# Editing a nanobody against a bacterial response regulator

The target is a response regulator transcription factor from *Aneurinibacillus migulanus*.

Target sequence: MSMYFNFSQYTVKYRSKILSLYPKEFILLHFLYLHQGQSFSREQLLDHVWKMESPSARTVDDYIYRLRKKFEK

Starting nanobody, numbered sequentially rather than by an antibody scheme: QVQLQESGGGVVGPGGSLRLACAFSGRTFSIVYLAWFRQTPGEERDFVAAIYERTGMTSYGDFVEGRFTITRDNAKNTVNLQMNFLKPEDTADYYCAALLALDSDNLRMYWGQGTQVTVSS

All structures and binding effects here come from computation, not measurement.

## 1. L107F

L107F is expected to weaken binding. It replaces a CDR3 leucine with a larger aromatic side chain, but neither version can be placed reliably on the target, so contacts cannot explain the drop. The starting sequence stays.

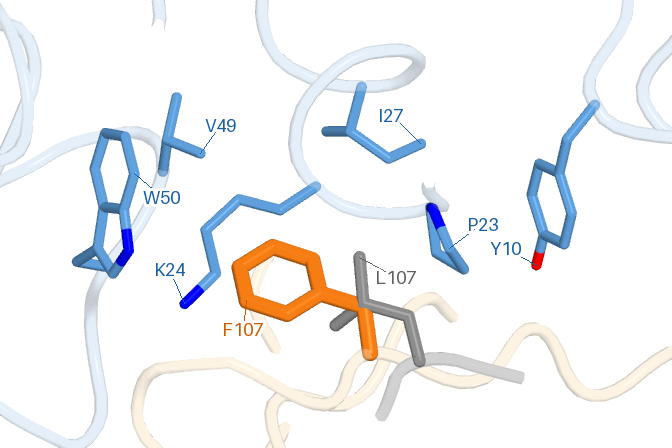
L107F, with the old side chain in gray, the new one in orange, and target residues including P23, K24 and I27 in blue. The close-ups each come from a single predicted structure, whose polar contacts are dashed; only those that persist from model to model count as bonds in the text.

## 2. A101S

The prediction for A101S shows essentially no effect on binding. Serine adds a hydroxyl to CDR3, but it only grazes target K24, with no hydrogen bond apparent. The edit is not kept.

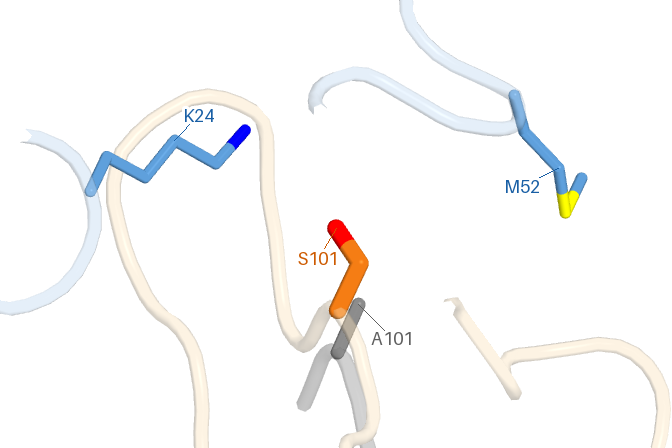
A101S with target K24 and M52.

## 3. Y33I, Y52R, E53W

From what the model says, Y33I, Y52R and E53W together likely diminish binding. They remove tyrosines from CDR1 and CDR2 and make CDR2 more positive. The pose remains too uncertain to suggest a cause, and the starting sequence is still the best design so far.

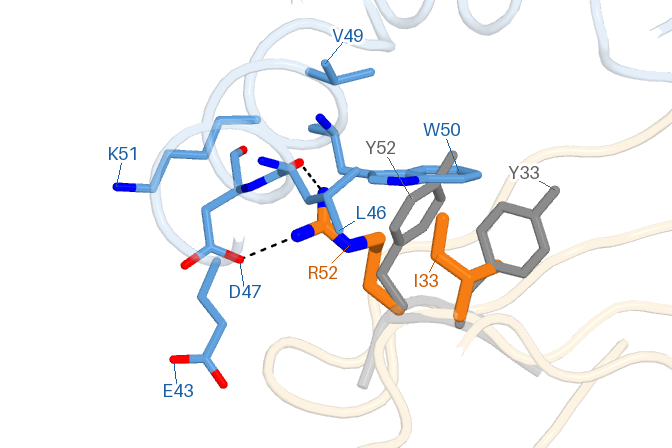
Y52R and Y33I, with the old binder laid onto the new pose and target residues including D47, W50 and K51.

## 4. V32I, R54K, T58R, A101S

Judged against the best design so far, V32I, R54K, T58R and A101S confer improved predicted binding. There is now a pose to interpret: binder K54 in CDR2 forms a salt bridge with target D47, and binder S101 hydrogen-bonds to target K24 and E53. Binder I32 only brushes target H48 and V49, as binder R58 does target H35.

The polar pairings are a plausible source of the gain, although A101S alone changes little and no single edit can be credited. All four carry forward.

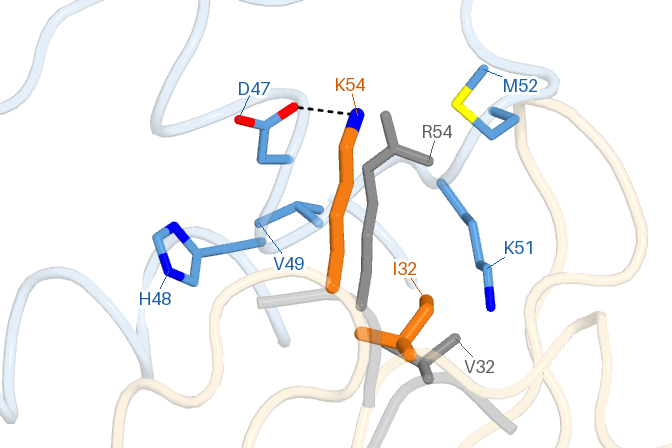
R54K and V32I with target residues including D47, H48 and V49.

## 5. I31L

The computed effect of I31L on binding is about neutral. In CDR1, I31 hydrogen-bonds through its backbone to target K51, whereas leucine makes only glancing contact there. That bond may matter little in this setting. I31 stays.

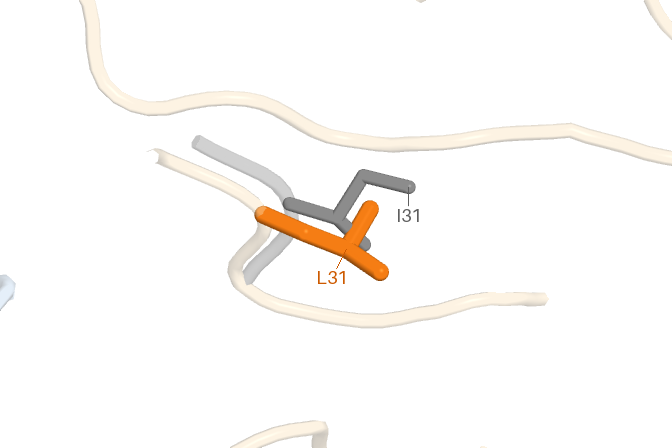
I31L, with no target residue close enough to be drawn.

## 6. E53M

E53M in the binder is expected to leave binding roughly as is. This CDR2 glutamate only skims target K51, and methionine finds no lasting partner. Hydrogen bonds from binder I31 to target K51 and binder S101 to target K24 disappear, perhaps offset by a new one from the binder's S104 backbone to that same K24. The edit is dropped.

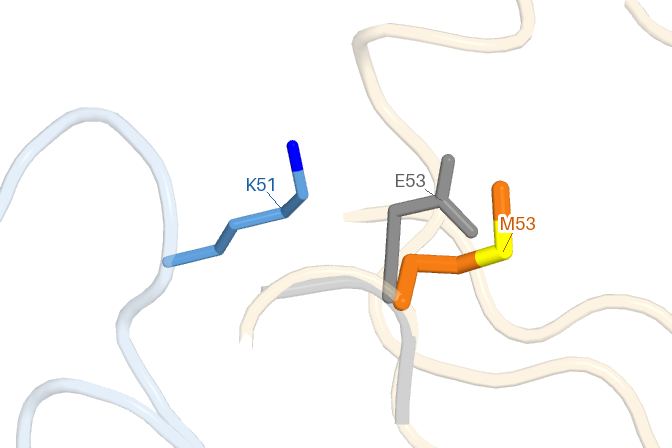
Binder E53M with target K51.

## 7. S104I

The prediction for S104I shows a favorable effect on binding. This CDR3 position keeps its backbone hydrogen bond to target W50, and isoleucine now also rests against target P55 and T59. A branched hydrocarbon suits a proline ring and a threonine methyl, so added nonpolar contact probably explains the gain. I104 carries forward.

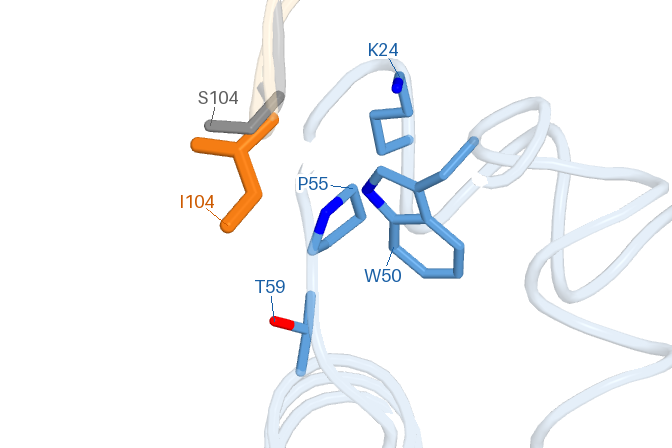
S104I with target K24, W50, P55 and T59.

## 8. F29S, L107V, M109Y

According to the model, F29S, L107V and M109Y likely enhance binding. In CDR1, S29 preserves the backbone hydrogen bond to target K51. In CDR3, the smaller V107 gives up target P23 but retains K24 and I27, while Y109 lies against target I27 as well as F7, which methionine already reaches.

Hydrogen bonds also appear from the binder's I104 backbone to target Y63, and between the backbones of binder D105 and target K24. CDR3 may be seating better as a whole. All three edits are kept.

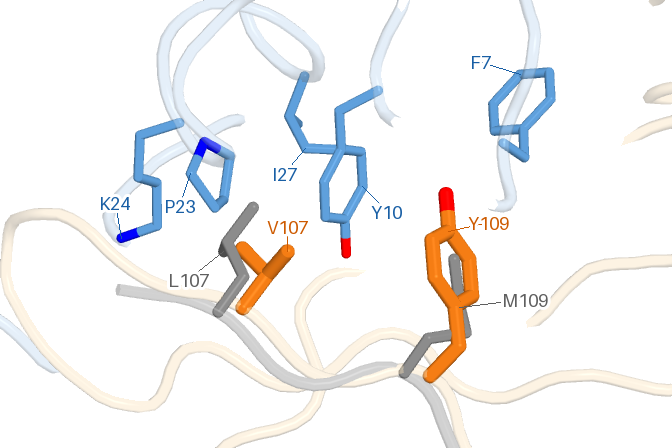
L107V and M109Y with target residues including F7, P23, K24 and I27.

## 9. S29N, I32L, D105T, Y109G

Against the best design so far, S29N, I32L, D105T and Y109G confer greatly diminished predicted binding. The pose changes. Binder N29 loses the bond to target K51, and binder L32 keeps only a faint contact with target H48. Binder T105 lacks aspartate's hydrogen bonds to target K24 and Y63, and glycine at 109 leaves nothing to cover target F7 and I27.

With both CDR1 and CDR3 disturbed, the loss cannot be pinned on one edit. None is kept.

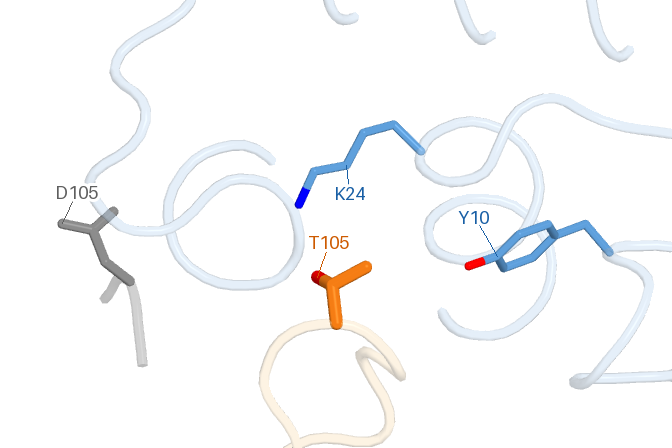
D105T, with the old binder laid onto the new pose and target Y10 and K24.

## 10. Y33D, S101N, N106K

The modelled effect of Y33D, S101N and N106K on binding is strongly negative. Binder N101 actually keeps serine's hydrogen bond to target K24 and adds others to target E53 and the W50 backbone. Binder position 33 has no stable target partner either way, and 106 stays marginal.

However, binder I104 and D105 lose their backbone bonds to target Y63 and K24, respectively, and the nanobody's internal D62–Y33 hydrogen bond goes too. Poorer loop support could be responsible, as could a new lysine near target K24. The set is discarded.

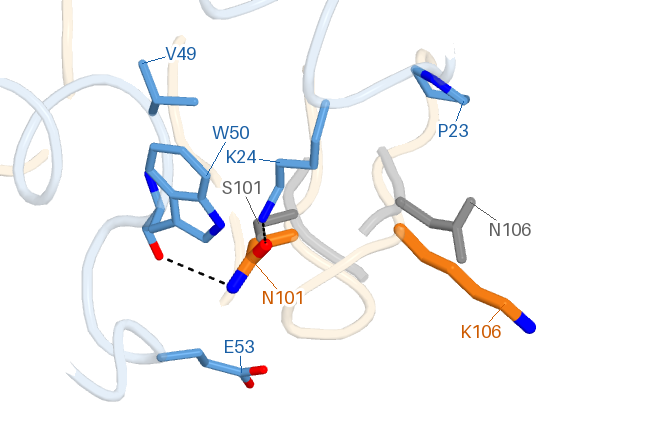
S101N and N106K with target residues including K24, W50 and E53.

## 11. S59Q

S59Q is expected to weaken binding. In CDR2, glutamine keeps serine's hydrogen bond to target H35 and adds packing against target F31, L34 and H35. Meanwhile binder M57 loses its contact with H35, so the longer side chain may be competing with its neighbor for space. The best design so far is unchanged.

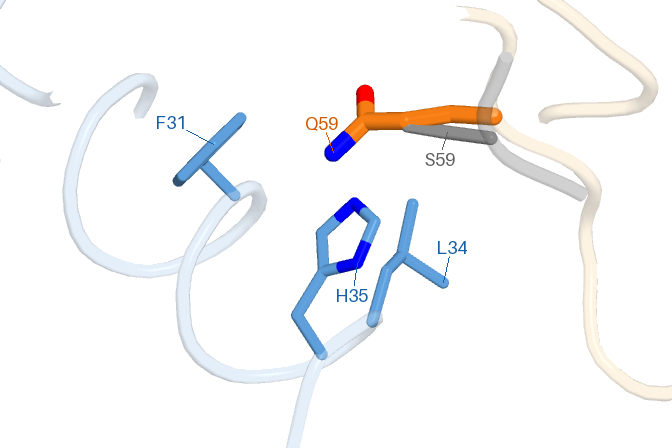
S59Q with target F31, L34 and H35.

## 12. E53D, M57G, S59Q, D103G

The prediction for E53D, M57G, S59Q and D103G together is favorable for binding. Binder D53 turns a glancing contact with target K51 into a salt bridge. Glycine at 57 gives up methionine's packing against target F31, H35, F40 and H48. Binder Q59 now lies against target F7 and H30, hydrogen-bonding to H30 instead of H35, and binder G103 retains the backbone bond to target K24.

Elsewhere, binder Y33 settles against target F7 and I27, and binder I32 against target K51. Binder S29 loses its hydrogen bond to that lysine, and framework F37 and E44 release target F7 and N6. Removing methionine may let glutamine fit differently, though that pairing is not tested alone. All four edits carry forward.

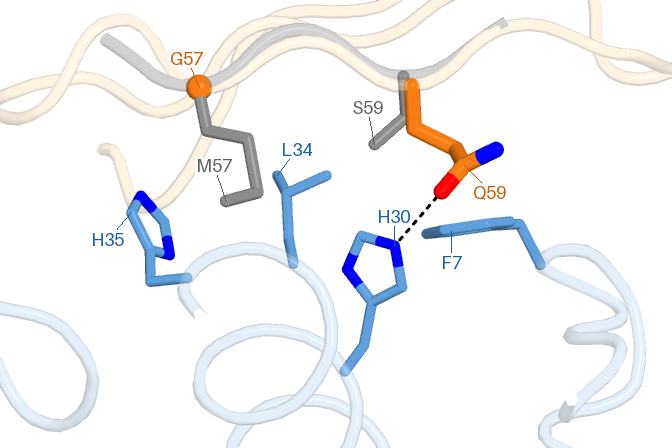
M57G and S59Q, with the old binder laid onto the new pose and target F7, H30, L34 and H35.

## 13. S29A

From what the model says, S29A likely enhances binding. Serine only brushes target K51, while alanine's methyl sits against target M52, a nonpolar match that plausibly accounts for the gain. This comes despite binder K54 losing its salt bridge to target D47. A29 is kept.

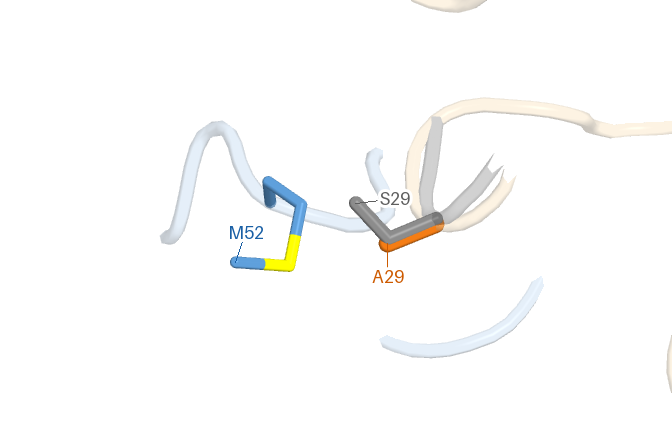
S29A with target M52.

## 14. A29Q, Y52F, S101H, I104M

Judged against the best design so far, A29Q, Y52F, S101H and I104M confer much weaker predicted binding. No reliable pose remains, so only the old contacts offer clues.

Binder A29 and I104 meet target M52 and P55, respectively, and binder Y52 hydrogen-bonds to target H30, which phenylalanine's side chain cannot do. Binder S101 nestles among target K24, W50 and K51, where histidine may be too bulky. Any of these changes could contribute, and none is kept.

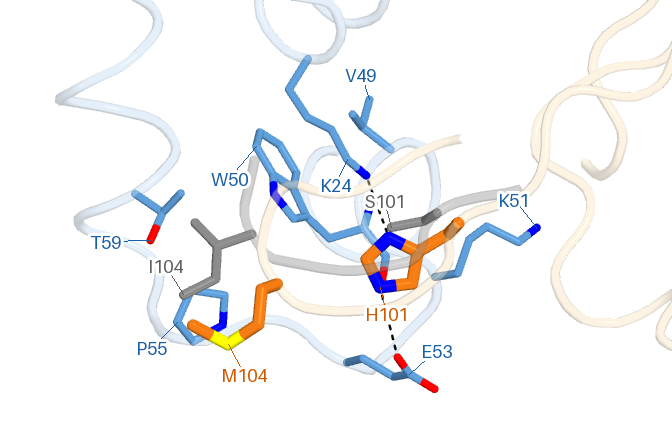
S101H and I104M with target residues including K24, W50, K51 and P55.

## 15. Y109S

The computed effect of Y109S on binding is negative. Binder Y109 now hydrogen-bonds to the backbone of target F7, while serine merely grazes target Y10. Both carry a hydroxyl, so reach is probably what matters. Binder I32 replaces Y33 against target I27, and binder K54 regains its salt bridge to target D47 and moves away from target K51, evidently without compensating. Y109 stays.

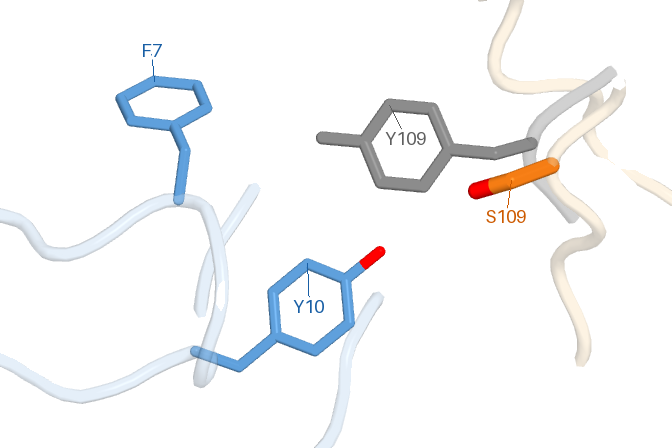
Y109S with target F7 and Y10.

## 16. Q59S

Q59S is expected to weaken binding. Serine still hydrogen-bonds to target H30 but lacks glutamine's packing against target F7 and H30, and binder Y109 loses its bond to the F7 backbone. The preference is opposite to that in design 11, which suggests that glutamine's length helps only when its surroundings direct it toward this patch. Q59 stays.

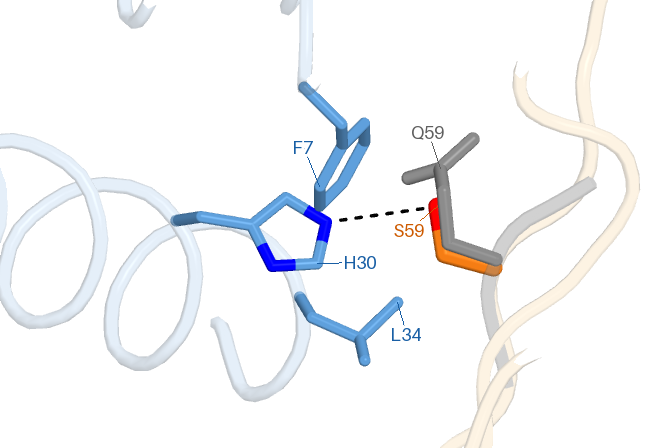
Q59S with target F7, H30 and L34.

## 17. Y33I, Y52V, R58I, D105E

The prediction for Y33I, Y52V, R58I and D105E is strongly unfavorable for binding. Binder I33 only skims target F7 and I27, where tyrosine sits snugly. Binder V52 keeps target F31 but loses L34 and H30, including the hydrogen bond. Binder E105 preserves the charge but not the bond to target Y63, and binder position 58 remains peripheral.

Losing the aromatic rings is a reasonable suspect, though these edits are not separated. None is kept.

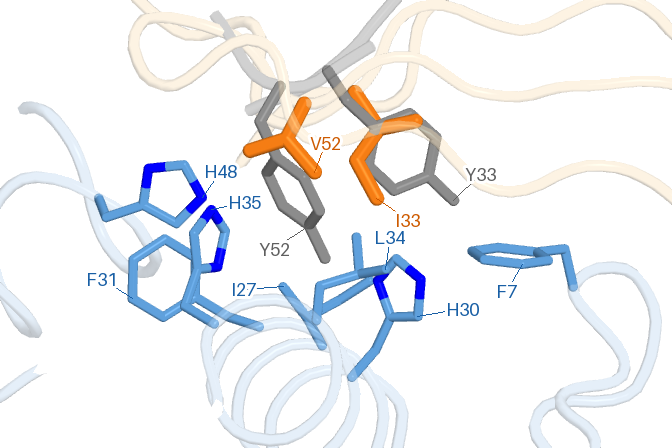
Y52V and Y33I with target residues including F7, I27, H30, F31 and L34.

## What this target wants

The overall best is design 13, which combines the edits kept from designs 4, 7, 8, 12 and 13. It has a confidently modelled interface and is predicted to bind far better than the start.

Final sequence: QVQLQESGGGVVGPGGSLRLACAFSGRTASIIYLAWFRQTPGEERDFVAAIYDKTGGRQYGDFVEGRFTITRDNAKNTVNLQMNFLKPEDTADYYCAALLSLGIDNVRYYWGQGTQVTVSS

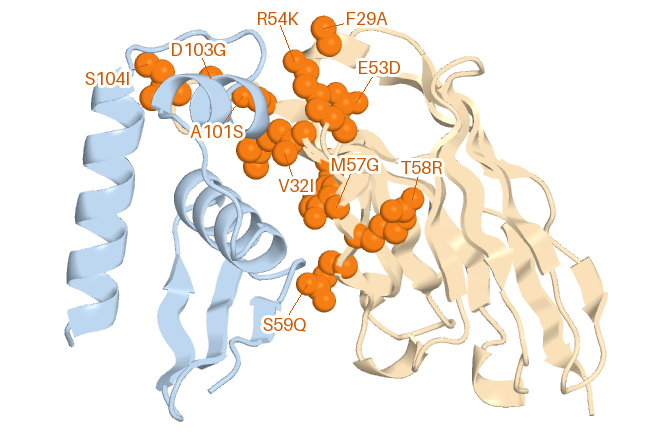
The final complex, with the target in pale blue, the binder in pale orange, and side chains that differ from the start as orange spheres.

In CDR3, the predictions favor a small polar S101 beside target K24 and W50, backbone hydrogen bonds from binder G103 and I104, and aspartate at 105 for target Y63. Nonpolar side chains accompany these bonds: binder L99 meets target I27, V107 meets target P23 and K24, and I104 meets target P55. Single edits support isoleucine over serine at 104 and tyrosine over serine at 109.

Across target F7, I27, H30, F31 and L34, the favored binder offers aromatic Y33 and Y52, framework F47, and a long polar Q59, whose advantage appears only alongside the other edits of design 12. Nearby, binder T55 hydrogen-bonds to target H35. Along the target's K51–E53 loop, it offers a small nonpolar A29 for target M52, acidic D53 for target K51, and basic R27 for target E53.

The predictions argue against shortening binder Y109 or Q59 in this final setting. Less certainly, because the edits come in groups, they also disfavor replacing binder Y33, Y52 or D105, or enlarging S101.